The site on this archaeal PIN domain-containing protein posed a mixed chemical problem. Its largely helical surface interspersed acidic and basic side chains with nonpolar patches, so a binder had to cover the greasy spots while accommodating the charges beside them.

Target: MLGSLRESPRRSRMKSTILKALLDSTYLLPTFGIEIEGLTDEEVARLREAKIKGKVKLYCSPLSWIEIIGKVCREMEHAKIELDEIIDNAVKSLLKSRFYEWIHPNSEAVKLAFKLRRLGHKDNIDNLLYATSIKEGIILLTMDEDLKRFLTRNNLKTENLLDHKDLLEELEHHR

The starting design was a helical minibinder of 70 residues: MTAKEKIEKFIKKLEKIGKEYPELAKNVKIAIDYLKKILAPNAEGYEYVLLADKDYYKIRLKKMIKKLKK

Predicted starting complex, target first:
């Protein structure tokens, strides 16, 4: 009775598949008004638009705050008063909007991160972001070529590591 | 002032910037088109996203204008 259990769901539901992407800290920086080399204003707008249209779910890790605080403060050390309002809007955008889903590493991700550290990758935030993306079965949105080279050297999966250009191309095919 | 009113005011400012600095017309158009899209269907619930994105374009255009004046 396998063929009679349900109508043809694959035909009608393949067009509703939603991509899921865990953002590294680099891709969170535009929320703080920081431009990113290799990421144009048009590409920022296209990523935002894809989320608004429901074509992608965007995920963040609380671990990214560690990197964001350092990067933002270094970039904006000259404008305290303007910085405070920008930070307030950005933090509320990340935490109080329905724009982002926040996820923590599960136990399997943490164990994989230990393996990555023992293999020689010393950036534990990246270890946990990668491991979370693997164990959740979602895209890791990153431009980190050092991470990609390390994973390749150790015969670890890299197919879920996309940059924004890759993700936007995938979104074009999923409609 | 509401987030919607702040964004509408900023869009008018962007239009003036685009007229004053034709070199930035493409950047201005990108910002306006995006802000109008998010403003129209989902302003409620995306208030802080709108304000953060306004800040992004404000900072970007200020830097571009400063470079043009040099």
């Amino acid at each position: 009775m396998l063929g009679s259990l349900r109508e043809s769901p694959r035909r009608s539901r393949m067009k509703s598949t939603i991509l899921k992407a865990l953002l590294d800290s680099t891709y969170l920086l535009p929320t703080f008004g920081i431009e990113i080399e290799g990421l144009t204003d048009e590409e920022v707008a296209r990523l935002r638009e894809a989320k608004i249209k429901g074509k992608v779910k965007l995920y963040c890790s609380p671990l990214s705050w560690i990197e964001i605080i350092g990067k933002v403060c270094r970039e904006m050390e000259h404008a305290k008063i303007e910085l405070d309002e920008i930070i307030d809007n950005a933090v509320k955008s990340l935490l109080k909007s329905r724009f982002y889903e926040w996820i923590h590493p599960n136990s399997e991700a943490v164990k994989l991160a230990f393996k990555l550290r023992r293999l020689g990758h010393k950036d534990n935030i990246d270890n946990l972001l990668y491991a979370t993306s693997i164990k959740e079965g979602i895209i890791l949105l990153t431009m980190d070529e050092d991470l990609k080279r390390f994973l390749t050297r150790n015969n670890l999966k890299t197919e879920n590591l996309l940059d924004h250009k890759d993700l936007l191309e995938e979104l074009e095919h999923h409609r | 002032m509401t987030a919607k009113e702040k964004i509408e005011k900023f869009i008018k400012k962007l239009e003036k910037i685009g007229k004053e600095y034709p070199e930035l017309a493409k950047n201005v158009k990108i910002a306006i088109d995006y802000l109008k899209k998010i403003l129209a269907p989902n302003a409620e619930g995306y208030e802080y996203v709108l304000l953060a994105d306004k800040d992004y374009y404000k900072i970007r255009l200020k830097k571009m204008i400063k470079k043009l004046k040099k």

All structures and binding effects were computed, with a model scoring each interface, and none was measured. Each trial edited the best design so far, called the reference. Edited residues belong to the binder, and their contact partners to the target.

## Trial 1

Ile30→Phe changed a helix 2 residue lying against the target's Glu42, and Asp55→Ser a helix 3 residue that touched Ile86 and hydrogen-bonded to Asn89. The pair scored below the reference. Phe30 reached Asp41 as well, but Ser55 only grazed its partners, so the lost hydrogen bond may have contributed.

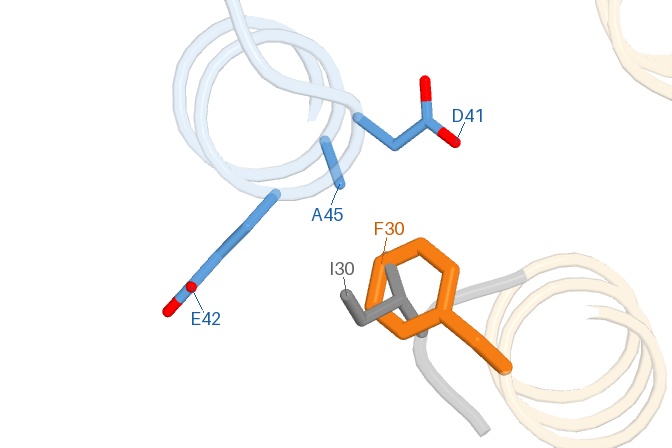
Ile30→Phe near the target's Asp41, Glu42 and Ala45, with the old side chain gray, the new one orange and target residues blue. Here and below, any dashes link polar atoms that lie close in one sampled model; the description keeps to bonds found in a majority of the models.

## Trial 2

Tyr46→Phe and Arg60→Lys altered helix 3, where the tyrosine rested on the target's Phe99 and the arginine formed salt bridges with Glu35 and Asp41. Binding was predicted to be much weaker. Both replacements kept those interactions, leaving the drop unexplained by the contacts.

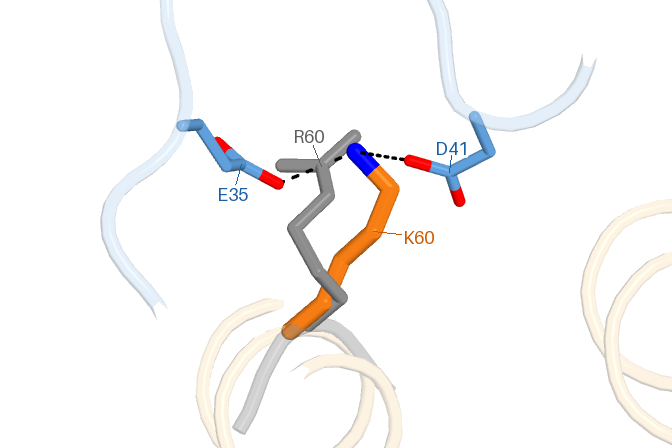
Arg60→Lys beside the target's Glu35 and Asp41.

## Trial 3

Lys37→Glu reversed a helix 2 charge paired with the target's Glu49, while Tyr46→Trp enlarged the ring on Phe99. The design was superior by the score and became the reference. Trp46 touched both Ile52 and Phe99, and the binder's Tyr34 gained a hydrogen bond to the target's Arg48. Broader nonpolar coverage plausibly outweighed the lost salt bridge, though neither edit was tested alone.

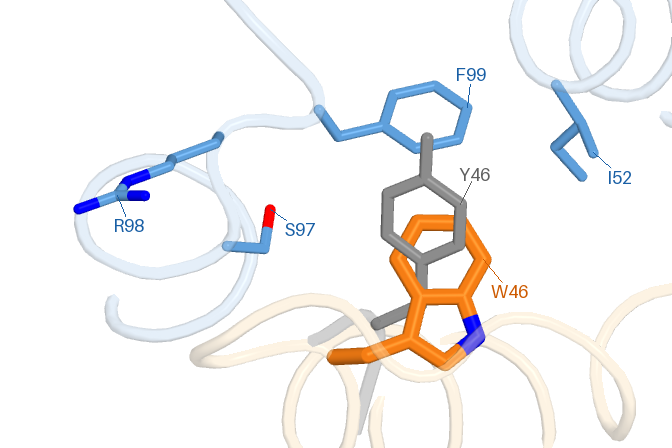
Tyr46→Trp with the target's Ile52, Ser97, Arg98 and Phe99.

## Trial 4

Trp46→Met, Val49→Ser and Ala52→Gln changed helix 3 residues that touched, respectively, the target's Ile52 and Phe99, Phe99 alone, and Asn89. The variant scored far below the reference. The model could not place it reliably, perhaps because nonpolar cover over Phe99 had thinned or glutamine was too bulky.

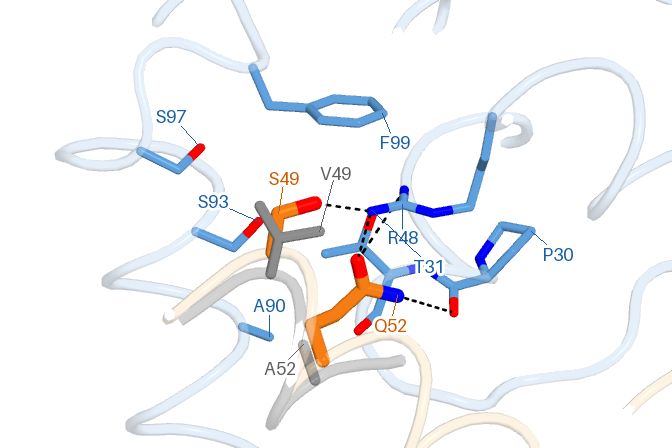
Ala52→Gln and Val49→Ser near the target's Thr31, Ala90, Ser93 and Phe99.

## Trial 5

Tyr34→Phe, Tyr48→Phe and Ala52→Phe came together. In helix 2, Tyr34 had contacted the target's Ala45, Arg48 and Glu49; in helix 3, Tyr48 lay along Lys92, Ser93 and Lys96, and Ala52 met Asn89. The edits were predicted to impair binding severely. No dependable bound structure emerged, so lost hydroxyls could not be separated from possible crowding at position 52.

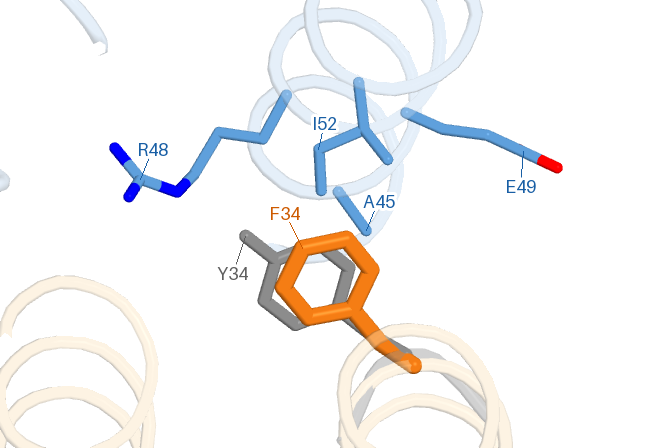
Tyr34→Phe by the target's Ala45, Arg48, Glu49 and Ile52.

## Trial 6

Tyr56→Leu replaced a helix 3 ring that nestled against the target's Pro30, Gly33, Asp41 and Val44 and hydrogen-bonded to Asp41. This single edit was far inferior by the score, and the binder's placement became uncertain. Leucine probably could not fill the same space, and it had no hydroxyl to offer the carboxylate.

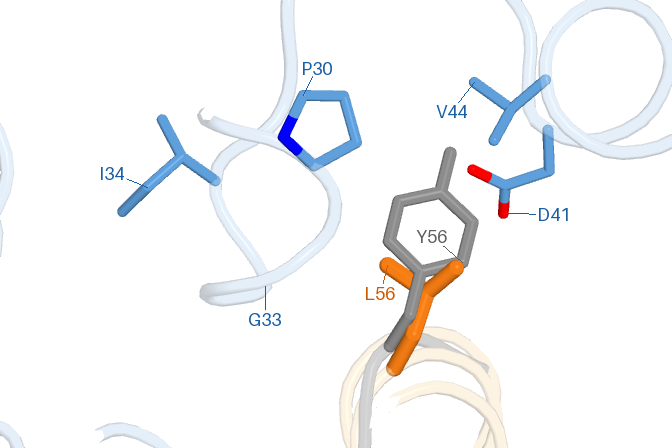
Tyr56→Leu among the target's Pro30, Gly33, Ile34, Asp41 and Val44.

## Trial 7

Lys26→Leu removed a helix 2 charge that brushed the target's Glu42, and Val49→Ala trimmed a contact with Phe99. Predicted binding weakened sharply. With no trustworthy complex to inspect, a gap beside Phe99 and lost attraction to Glu42 both remained possible causes.

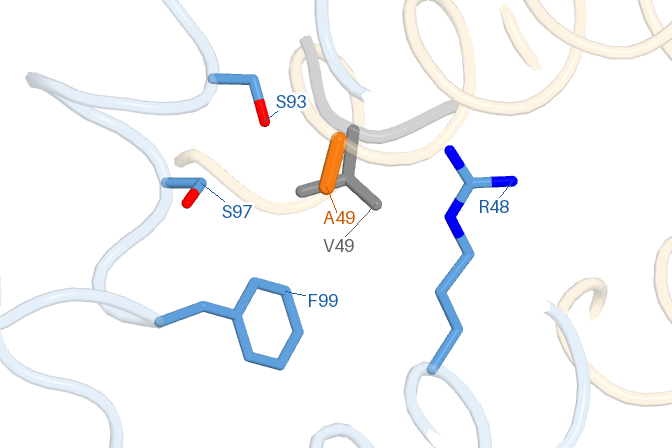
Val49→Ala near the target's Arg48, Ser93, Ser97 and Phe99.

## Trial 8

Tyr34→Leu exchanged the ring that lay on the target's Ala45, Arg48 and Glu49 and hydrogen-bonded to Arg48. The variant was predicted to bind more tightly and became the reference. Leu34 kept Ala45 and Arg48 without the hydrogen bond. Elsewhere, binder Glu37 met target Ile52, binder Asp53 settled against target Arg48, and binder Tyr57 hydrogen-bonded to the target's Asp41 backbone. The compact side chain may have let these neighbors seat more closely.

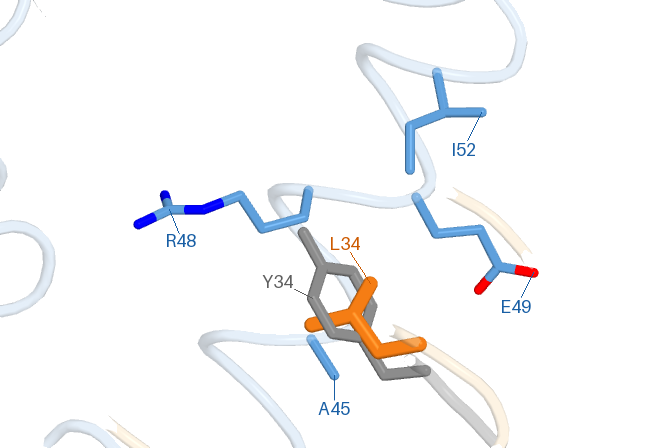
Tyr34→Leu with the target's Ala45, Arg48, Glu49 and Ile52.

## Trial 9

Asp55→Asn neutralized the residue that touched the target's Ile86 and hydrogen-bonded to Asn89. It scored about level with the reference, which was kept. Asn55 only skimmed Glu85, Ile86 and Asn89, suggesting that neither the charge nor that hydrogen bond was essential.

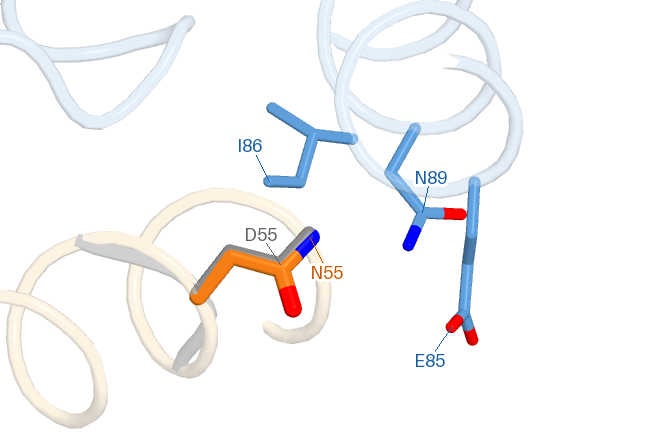
Asp55→Asn beside the target's Glu85, Ile86 and Asn89.

## Trial 10

Ile59→Leu reshaped a helix 3 side chain resting on the target's Gly33. Predicted binding was essentially unchanged, and the reference stood. Leu59 made the same contact, so either isomer apparently could cover this exposed stretch of backbone.

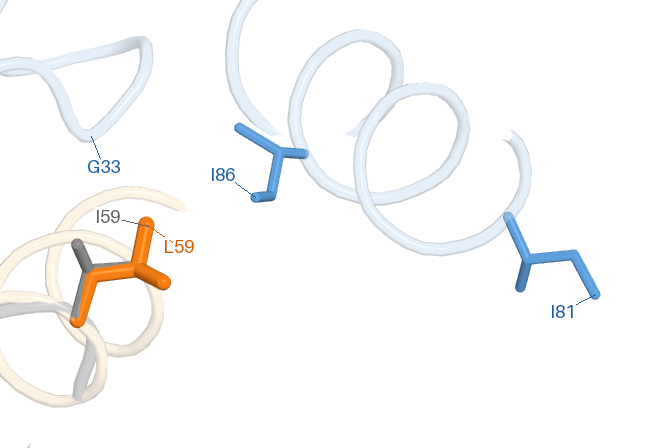
Ile59→Leu near the target's Gly33, Ile81 and Ile86.

## Trial 11

Glu37→Leu removed an acid lying against the target's Ile52 and like-charged Glu49, while Ile59→Val shortened the residue on Gly33. The result was inferior by the score. Leu37 kept both partners, but Val59 hardly reached Gly33 or Ile86, and binder Tyr57 stopped packing on target Asp41. Looser packing may have outweighed any relief of repulsion.

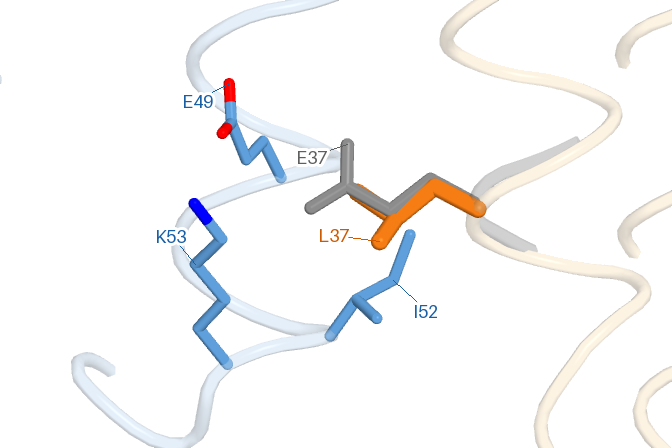
Glu37→Leu facing the target's Glu49, Ile52 and Lys53.

## Trial 12

Ala25→Lys in helix 2 accompanied Tyr57→Phe and Lys58→Arg in helix 3. Of the old residues, only Tyr57 had steadily engaged the target, touching Asp41 and hydrogen-bonding to its backbone. The combination was predicted to improve binding and was carried forward. Lys25 found no lasting partner and Phe57 merely brushed Asp41, but Arg58 formed a salt bridge with Glu82, a plausible though unisolated source of the gain.

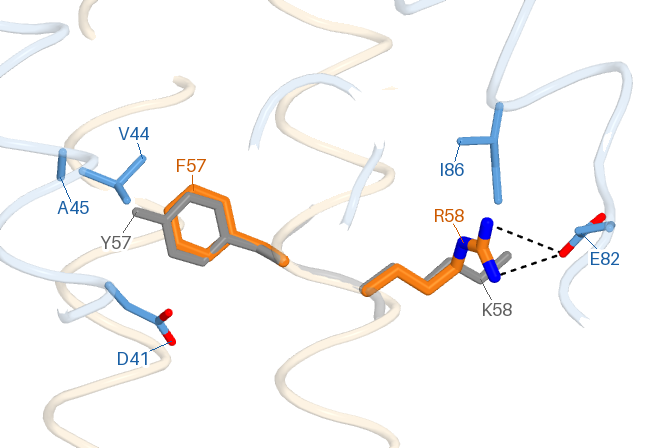
Tyr57→Phe and Lys58→Arg with the target's Asp41, Val44, Ala45, Glu82 and Ile86.

## Trial 13

Glu44→Leu and Gly45→Arg in the loop before helix 3 came with Asp53→Tyr in that helix. Glu44 had paired with the target's Arg98, Gly45 had skirted Lys96 and Ser97, and Asp53 had paired with Arg48. The design scored far lower and yielded no reliable binding arrangement. Removing acids and adding a cation opposite basic residues probably spoiled the charge match.

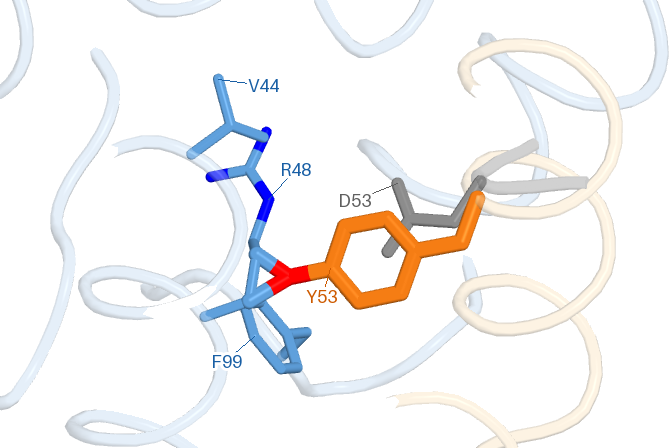
Asp53→Tyr near the target's Val44, Arg48 and Phe99.

## Trial 14

Glu44→Lys reversed the charge paired with the target's Arg98, and Ala52→Gly removed a methyl lightly touching Thr31, Asn89, Ala90 and Ser93. Much weaker binding was predicted. Lys44 had no stable contact, and the binder shifted, breaking its Lys26 salt bridge to target Glu42. Charge repulsion or a glycine-loosened helix could have been responsible.

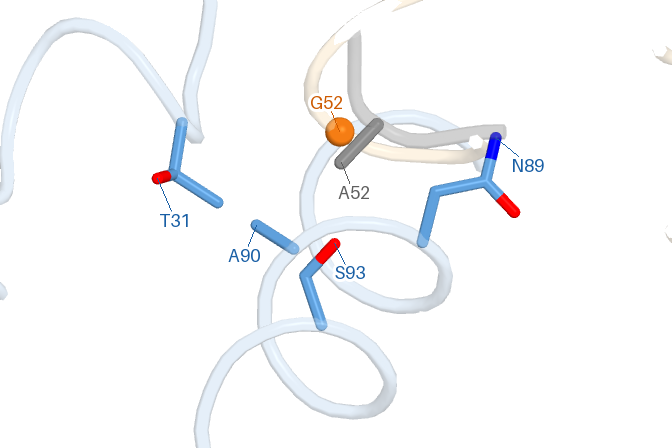
Ala52→Gly among the target's Thr31, Asn89, Ala90 and Ser93.

## Trial 15

Gly45→Asp, Val49→Leu and Ile59→Val changed residues near the target's Lys96 and Ser97, on Phe99, and on Gly33, respectively. Together they were greatly inferior by the score. Asp45 and Val59 made only glancing contacts. Leu49 extended to Arg48, possibly displacing binder Asp53, which no longer packed there, and binder Lys63 lost its salt bridge to target Glu35.

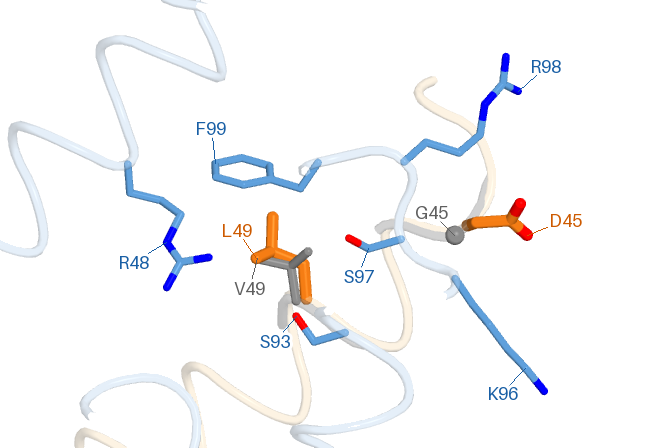
Val49→Leu and Gly45→Asp near the target's Arg48, Lys96, Arg98 and Phe99.

## Trial 16

Leu51→Thr put a smaller, polar residue where helix 3 leaned on the target's Asn89. It scored below the reference. Thr51 still touched Asn89, and binder Tyr48 gained target Ser97, but binder Asp55 and Ile59 slipped off target Ile86 and Gly33. Leucine may have seated the helix better.

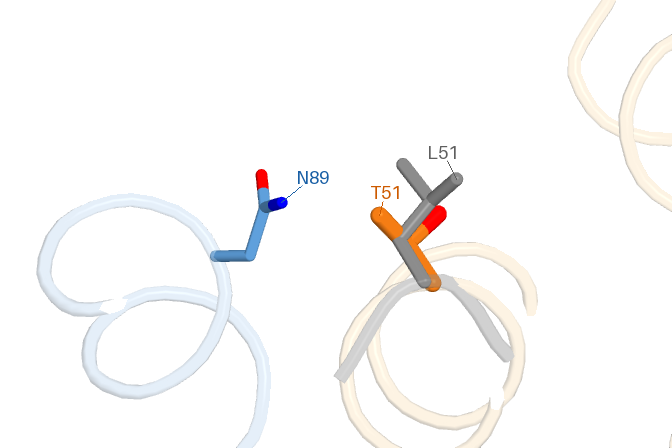
Leu51→Thr beside the target's Asn89.

## Trial 17

Leu34→Glu and Leu51→His made polar the residues resting on the target's Ala45 and Arg48, and on Asn89. The pair was predicted to impair binding greatly. Those contacts persisted, although binder Lys63 lost its salt bridge to target Glu35. The cost of partly burying polar groups was a possible explanation.

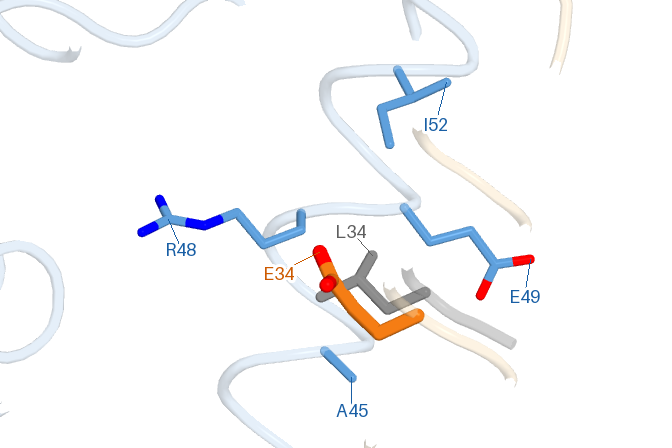
Leu34→Glu with the target's Ala45, Arg48, Glu49 and Ile52.

## The final design

The best design came from trial 12 and carried Ala25→Lys, Tyr34→Leu, Lys37→Glu, Tyr46→Trp, Tyr57→Phe and Lys58→Arg. It scored far above the start, with a confidently predicted interface.

Final sequence: MTAKEKIEKFIKKLEKIGKEYPELKKNVKIAIDLLKEILAPNAEGWEYVLLADKDYFRIRLKKMIKKLKK

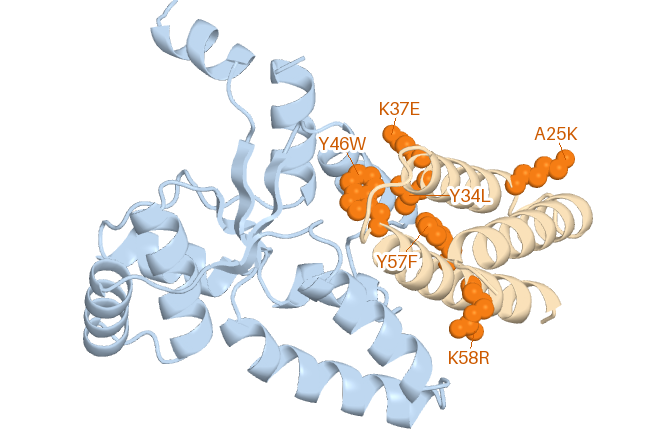
The final complex, with the target pale blue, the binder pale orange and side chains that differ from the start as orange spheres.

In single edits, the predictions favored binder Tyr56 in the hollow by the target's Pro30, Gly33, Asp41 and Val44, Leu34 against Ala45 and Arg48, and Leu51 on Asn89. Binder position 55 tolerated aspartate or asparagine, and position 59 isoleucine or leucine.

Combined edits suggested, less firmly, a broad Trp46 over the target's Ile52 and Phe99, with Val49 beside it and a small Ala52. They also favored complementary charges: binder Glu44 and Asp53 facing target Arg98 and Arg48, binder Arg58 facing Glu82, and binder Arg60 facing Glu35 and Asp41.

The changes to avoid, by these predictions, were trading the binder's Tyr56 for leucine, making its Leu34 or Leu51 polar, resizing Val49 or Ala52, shortening Ile59, and removing the acids opposite the target's arginines.